# Substitutions in a minibinder against a Geobacter response regulator

The target is a response regulator from Geobacter sp.

Target sequence: MTESVLFVDDETLILDYLRILFAGEGVRILFANNGAQALEIAGRERISVLVADYRLPVMNGMDLVRLVRERSTDTVPIIMSGYSEFPALRDHVHRERIFRIIPKPWKGVEMVTAVREAIAESRELRGRKGAEGISEHPKACAG

Starting binder sequence: YSEKIEEVKKKVAEKLRNGDDLKDVLKEGAEELKEIKKEAGKDGETRKEIRSLIKLFKLIELIFN

Predicted starting complex, target first:
Amino acid sequence: MTESVLFVDDETLILDYLRILFAGEGVRILFANNGAQALEIAGRERISVLVADYRLPVMNGMDLVRLVRERSTDTVPIIMSGYSEFPALRDHVHRERIFRIIPKPWKGVEMVTAVREAIAESRELRGRKGAEGISEHPKACAG
Amino acid sequence: YSEKIEEVKKKVAEKLRNGDDLKDVLKEGAEELKEIKKEAGKDGETRKEIRSLIKLFKLIELIFN
């Protein structure tokens, strides 16, 4: 089973770098430059992991997470943000069940590690839905 | 030549995922791509693909260094 990861960032160079970084990683990588495009993709593709920049045109990354998860409750969200945004995001992490916040600037190993962990979480959530009830808490990997 | 280019991309990706130095990895990858370009001779499509990748590597180094 091939997992799909959707990266959302309005900076094309960041998306081009991510395409290189995940070459040969064995996951399907999808890209969007804005929230509307991301929602279109999520409407027609099964998304295991959503990696969204917090600062997007029109909507922020938290709004996007909420909208994507309305269609797919087992999509695991990661937010990329600048350090100046971290304090404001902290209040939303628990409420919106964000799996990970990755500060900018990030190194390739940090991004790949976070995505690998999020894929594992998505598989756990999918496995539990197939056996019984849905886990409401993203950090409940066994549950 | 497409296979050789993909091998360079995968090698670069693996080194970056292992935390190797960004500048060194991208410069080494660009040099490998230049050798493939020489082997491709007058294959215009292969040469264009390689030029685009080398330009991208330089932009990534500049922005993410």

All structures and binding outcomes here are computed predictions, not experimental measurements.

## Helices 1 and 3 of the binder

Problem. The starting design is the reference until a mutant improves on it. Binder R17, in helix 1, hydrogen-bonds to the backbone of target L21 and A23, forms a salt bridge with E25, and lies against V112, near the like-charged R116. Is the effect of R17N on predicted affinity positive, negative, or null?

Solution. Strongly negative. No reliable bound structure emerges. Asparagine, short and neutral, probably cannot replace arginine's reach or charge.

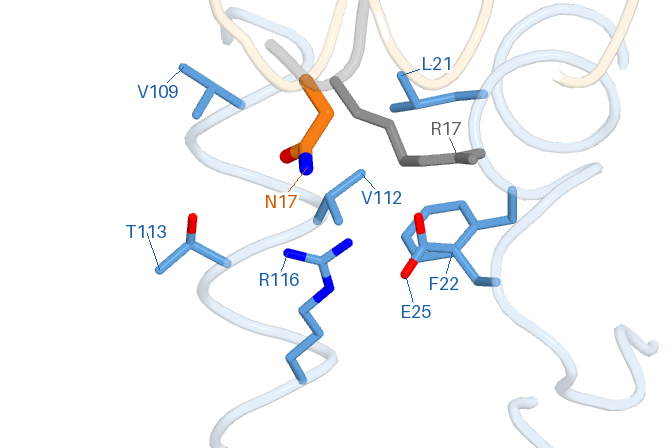
R17N near target L21, E25, V112 and R116, with the old side chain gray, the new one orange and target residues blue. In every panel, a dashed line is a polar contact in that particular model; the discussion ignores those that don't recur across predictions.

Problem. Binder F57, in helix 3, rests on target I20. Could F57G boost binding?

Solution. No, it likely reduces binding, and the modelled placement becomes uncertain. Glycine offers I20 no side chain and may also loosen the helix.

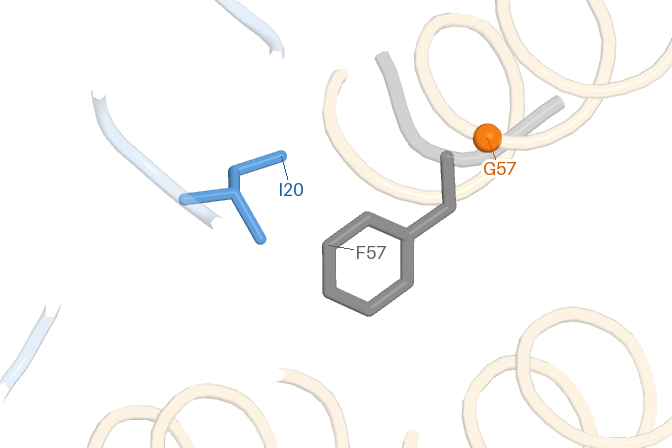
F57G beside target I20.

Problem. Binder F64 lies against target I14 and Y17. Is F64L an upgrade?

Solution. No, a large predicted downgrade, with no dependable docking. Leucine is still hydrophobic, so the ring's size or flat shape seems to matter.

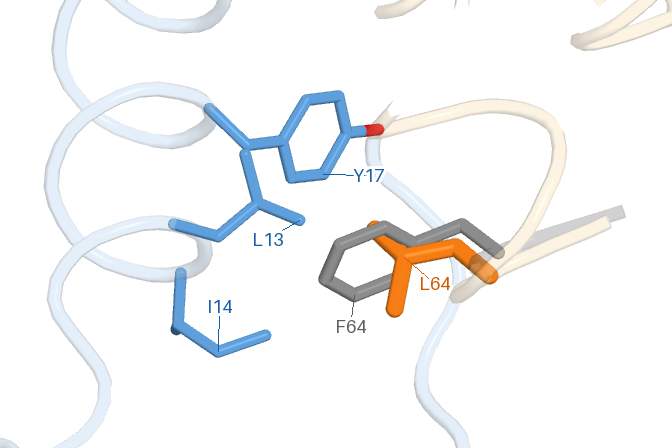
F64L with target L13, I14 and Y17.

Problem. R17K replaces the arginine that reaches target E25 and the nearby backbone, while E61L and L62N alter positions without steady target contact. Sort this mutant into one of three bins: stronger binder, weaker binder, or no change.

Solution. A much weaker binder in the prediction, with its position unresolved. Lysine keeps the charge but lacks arginine's branched hydrogen-bonding group, though the helix 3 substitutions could also be responsible.

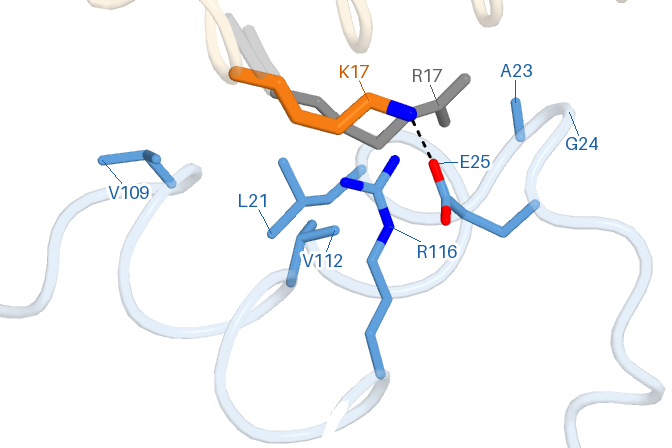
R17K near target L21, A23, E25 and V112.

Problem. Binder R17 pairs with target E25, L56 touches target D16 and I20, and F64 meets target I14 and Y17. Is the combined effect of R17D, L56I and F64W positive, negative, or null?

Solution. Strongly negative for computed affinity, leaving no trustworthy contacts. Aspartate may repel E25, but its effect cannot be separated from the reshaping of helix 3.

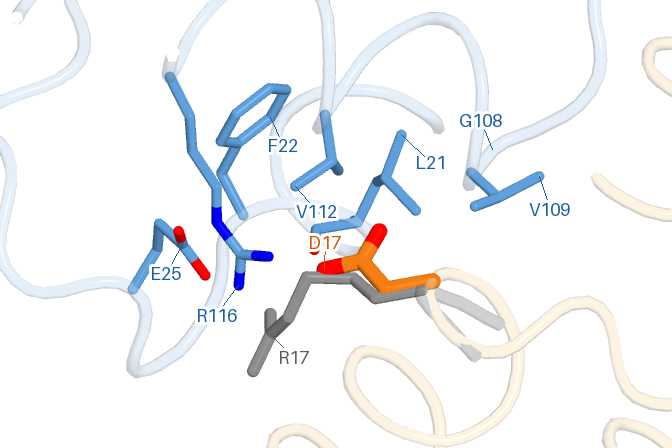
R17D laid onto the reference pose, near target L21, E25 and R116.

Problem. Binder K9 grazes target A23, A13 sits against target L21 and A23, and F64 covers target I14 and Y17. Could K9W, A13V and F64M together boost binding?

Solution. No, predicted binding falls sharply and the complex is poorly defined. Added bulk on helix 1 and the missing ring at position 64 are both plausible causes.

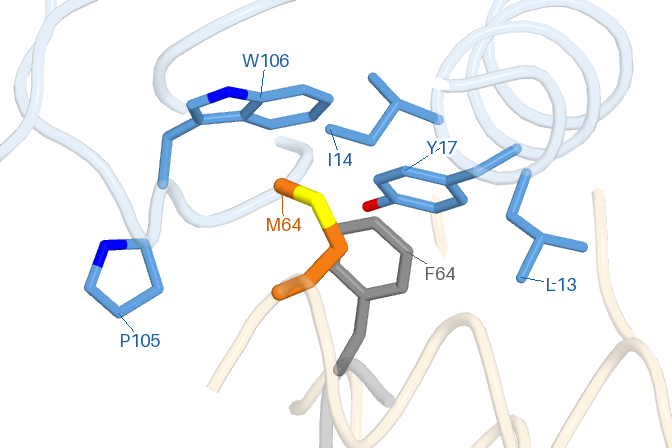
F64M among target L13, I14, Y17 and W106.

Problem. Binder L16 lightly brushes target Y17, L21, G108 and V109, while binder I60 and I63 contact target Y17 and L13, respectively. Is L16Q with I60V and I63V an upgrade?

Solution. No, a steep predicted downgrade, without a convincing bound arrangement. Each substitution removes nonpolar surface, which may leave the target's hydrophobic face poorly covered.

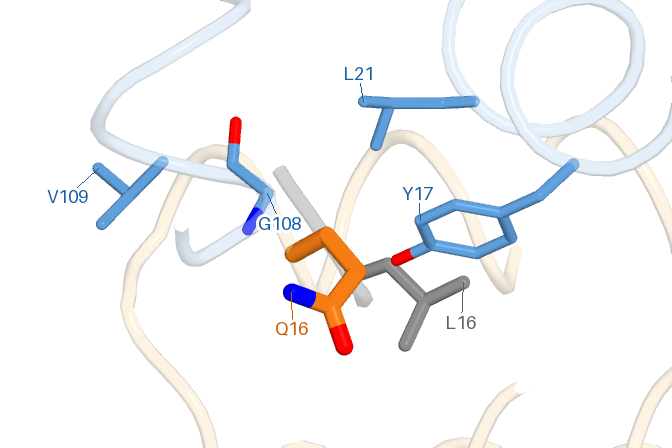
L16Q near target Y17, L21, G108 and V109.

Problem. Binder K10, I60 and I63 touch target G24, Y17 and L13, respectively. Do K10Y, I60N and I63Y together give a stronger binder, a weaker binder, or no change?

Solution. A far weaker predicted binder, with no settled placement. Polar asparagine may suit the Y17 ring poorly, and either new tyrosine could crowd its neighbours.

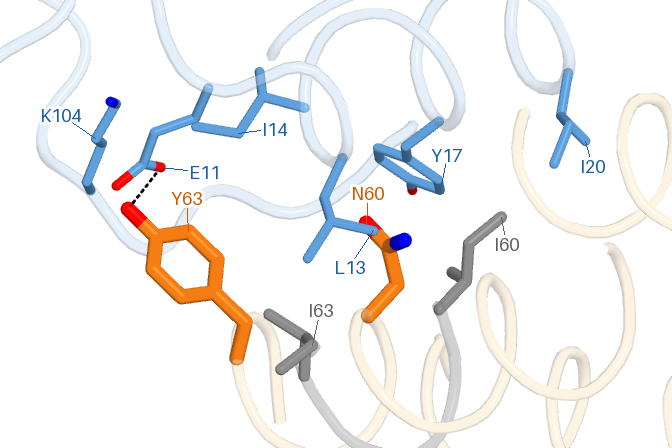
I60N and I63Y with target E11, L13, I14 and Y17.

Problem. F57V puts a small branched side chain where the binder's ring meets target I20. Is its effect on affinity positive, negative, or null?

Solution. Strongly negative in the prediction, and the docking is unreliable. Valine may fall short of I20, and it favors helices only weakly. The contacts do not explain why it fares worse than glycine.

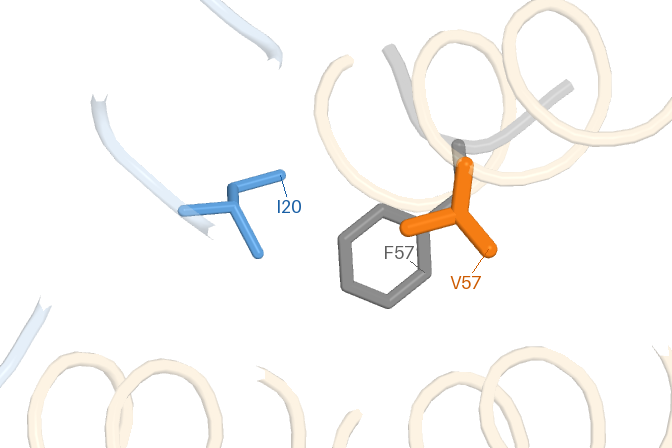
F57V beside target I20.

Problem. Binder K10 touches target G24, A13 meets target L21 and A23, and L59 rests on target L13. Could K10G, A13M and L59E jointly strengthen binding?

Solution. No, binding is expected to drop greatly, and no clear interface emerges. Methionine may overfill alanine's space, glycine may destabilize helix 1, and glutamate brings charge to a nonpolar contact.

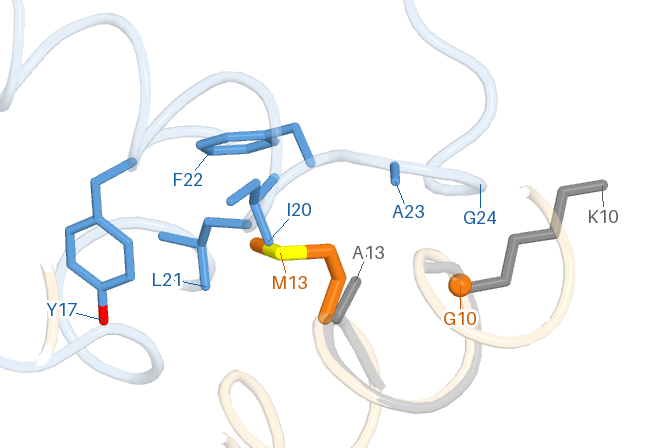
A13M and K10G laid onto the reference pose, near target I20, L21, A23 and G24.

Problem. Binder A13 faces target L21 and A23, while I60 and F64 share target Y17. Is A13L with I60V and F64A an upgrade?

Solution. No, a major computed downgrade, with the binding geometry uncertain. Crowding on helix 1, thinner packing around Y17, or both could account for it.

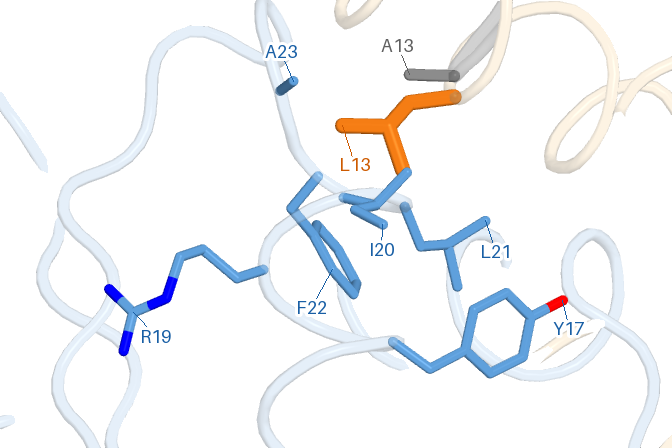
A13L laid onto the reference pose, beside target I20, L21 and A23.

Problem. Binder V12 skims target I20, L16 skims the patch around target L21, and R17 pairs with target E25. Sort the combination V12I, L16I and R17D: stronger binder, weaker binder, or no change.

Solution. A much weaker binder as modelled, lacking a credible pose. The isoleucines are chemically conservative, so aspartate near E25 is the natural suspect, although it is not tested alone.

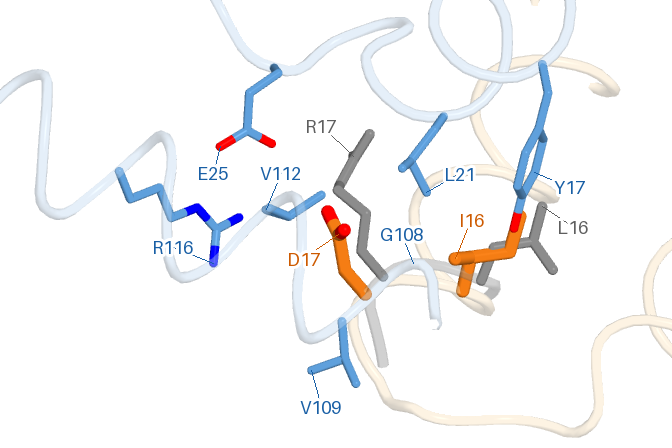
R17D and L16I laid onto the reference pose, near target L21, E25, V109 and V112.

Problem. F57Y adds a hydroxyl to the binder ring lying on target I20. Is the effect on predicted affinity positive, negative, or null?

Solution. About null, so the starting design remains the reference. Y57 still covers I20, binder I60 gains target L13, and binder A13 loses target L21. Set beside glycine and valine, this suggests that a large ring suits position 57.

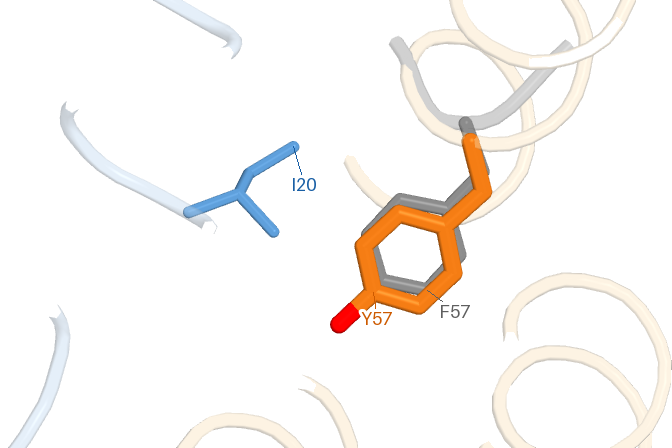
F57Y beside target I20.

## Helix 3 near target L13

Problem. Binder I63 leans on target L13. Could I63R boost binding?

Solution. Yes, it is predicted to boost binding, and this mutant becomes the reference. R63 keeps the L13 contact and adds a salt bridge to target E11. Its hydrocarbon stem apparently does isoleucine's job while its charged tip reaches a new partner.

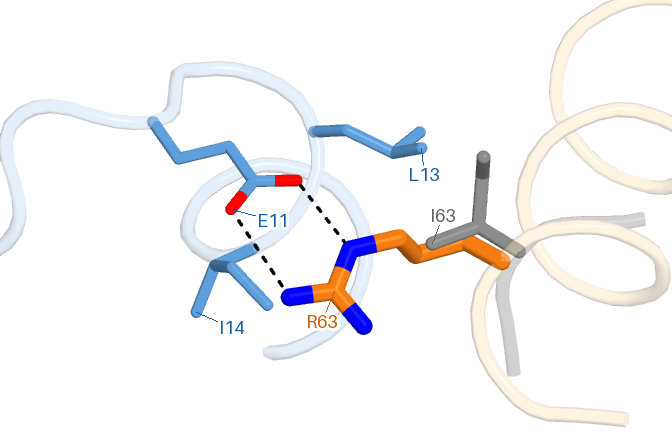
I63R with target E11, L13 and I14.

## Helix 1 and the target loop from A23 to E25

Problem. In this reference, binder K10 touches target A23. Is K10E an upgrade?

Solution. No, more of a predicted sidegrade, and it is not kept. E10 has no steady target contact, suggesting that the lysine's contact contributes little.

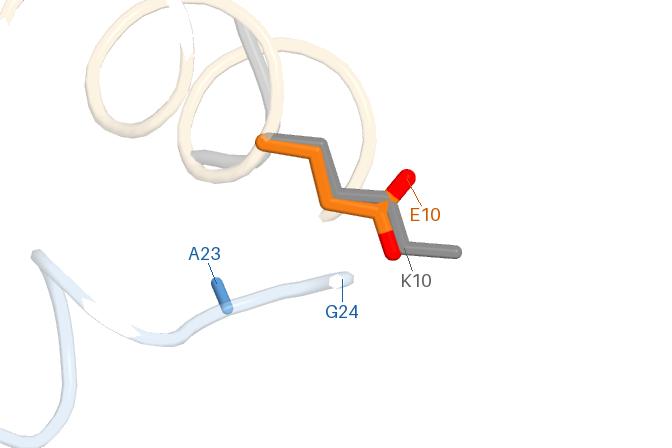
K10E near target A23 and G24.

Problem. Binder R17 still engages target E25, V112 and the backbone of L21 and A23. Does R17M make a stronger binder, a weaker binder, or no change?

Solution. A weaker predicted binder. M17 lies against target V109 and V112, binder L16 settles onto target L21, and binder L22 loses target Y17. The new nonpolar packing seems insufficient to repay the lost hydrogen bonds and salt bridge.

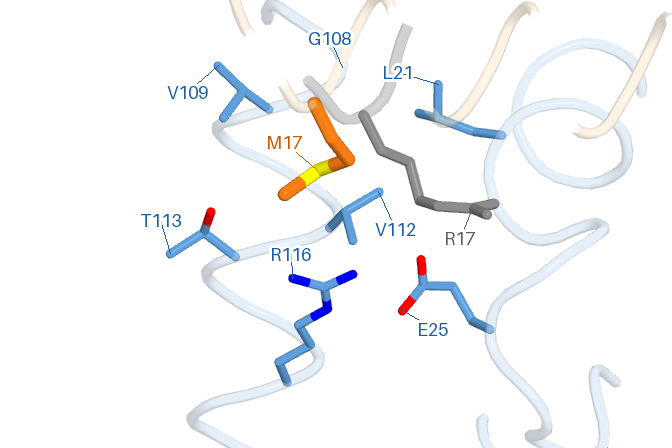
R17M among target L21, E25, V109 and V112.

Problem. Binder K10 touches target A23, A13 touches target L21, and the terminal N65 has no steady partner. Is the joint effect of K10E, A13G and N65G positive, negative, or null?

Solution. Strongly positive for predicted affinity, and all three join I63R in the reference. E10 contacts target A23 and G24, G13 only grazes target I20, L21 and A23, and G65 stays free. Binder K9 and V12 now pack against I20, while binder L56 loses I20 and F64 loses a contact with target W106.

Removing alanine's methyl group may let helix 1 settle closer. K10E alone changes little, which points to the glycines or the combination, but neither glycine is tested separately.

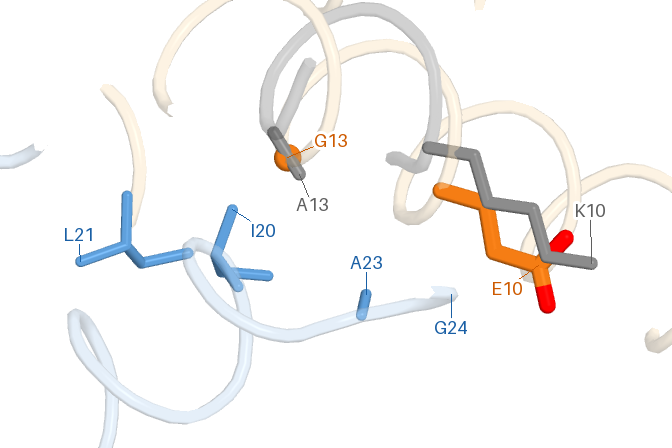
A13G and K10E with target I20, L21, A23 and G24.

## Helix 3 near target D16

Problem. Binder L56 now rests on target D16. Could L56T boost binding?

Solution. No, modelled binding stays level, and the reference keeps leucine. T56 also touches D16, so this contact apparently does not require a large hydrophobic side chain.

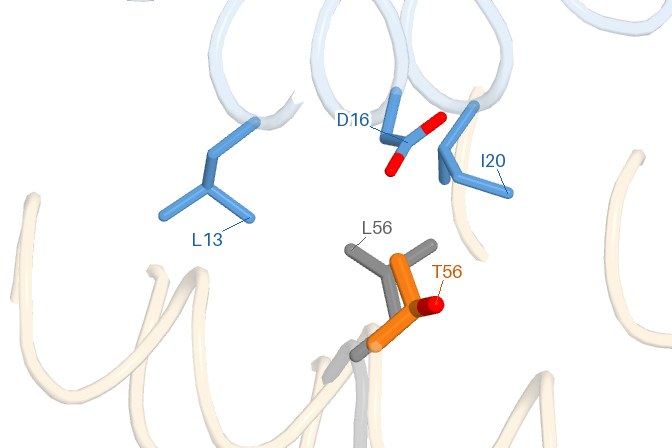
L56T near target L13, D16 and I20.

## The whole interface

The best design carries K10E, A13G, I63R and N65G. It is predicted to bind far better than the start, with a confidently modelled interface.

Final binder sequence: YSEKIEEVKEKVGEKLRNGDDLKDVLKEGAEELKEIKKEAGKDGETRKEIRSLIKLFKLIELRFG

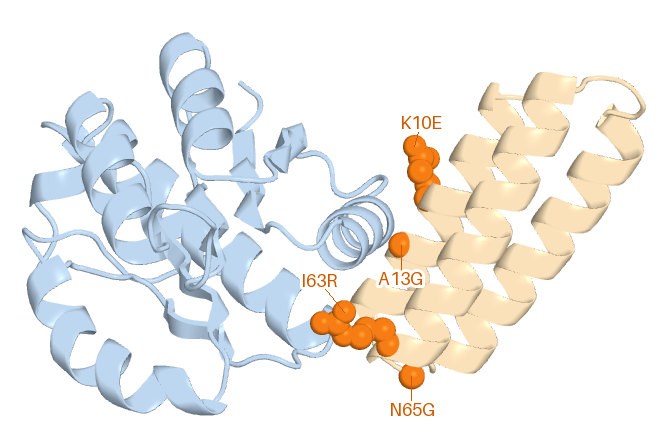
The final complex, with the target pale blue, the binder pale orange and side chains that differ from the start as orange spheres.

On helix 1, the predictions favor arginine at position 17, reaching target E25 and the backbone of L21 and A23. Asparagine and methionine each fall short there, as do the combinations containing lysine or aspartate. Position 13 appears best kept small, letting binder K9 and V12 approach target I20, although that evidence comes entirely from combined substitutions. Position 10 tolerates either charge.

On helix 3, the predictions favor an aromatic ring at 57 over target I20, phenylalanine at 64 against target Y17, and arginine at 63 spanning target L13 and E11. Binder L59, I60 and helix 2's L22 complete the nonpolar cover of L13 and Y17, while position 56 accepts leucine or threonine. The predictions argue against shrinking the rings or replacing R17 and, less certainly, against bulk at 13 or polar side chains at 59 and 60.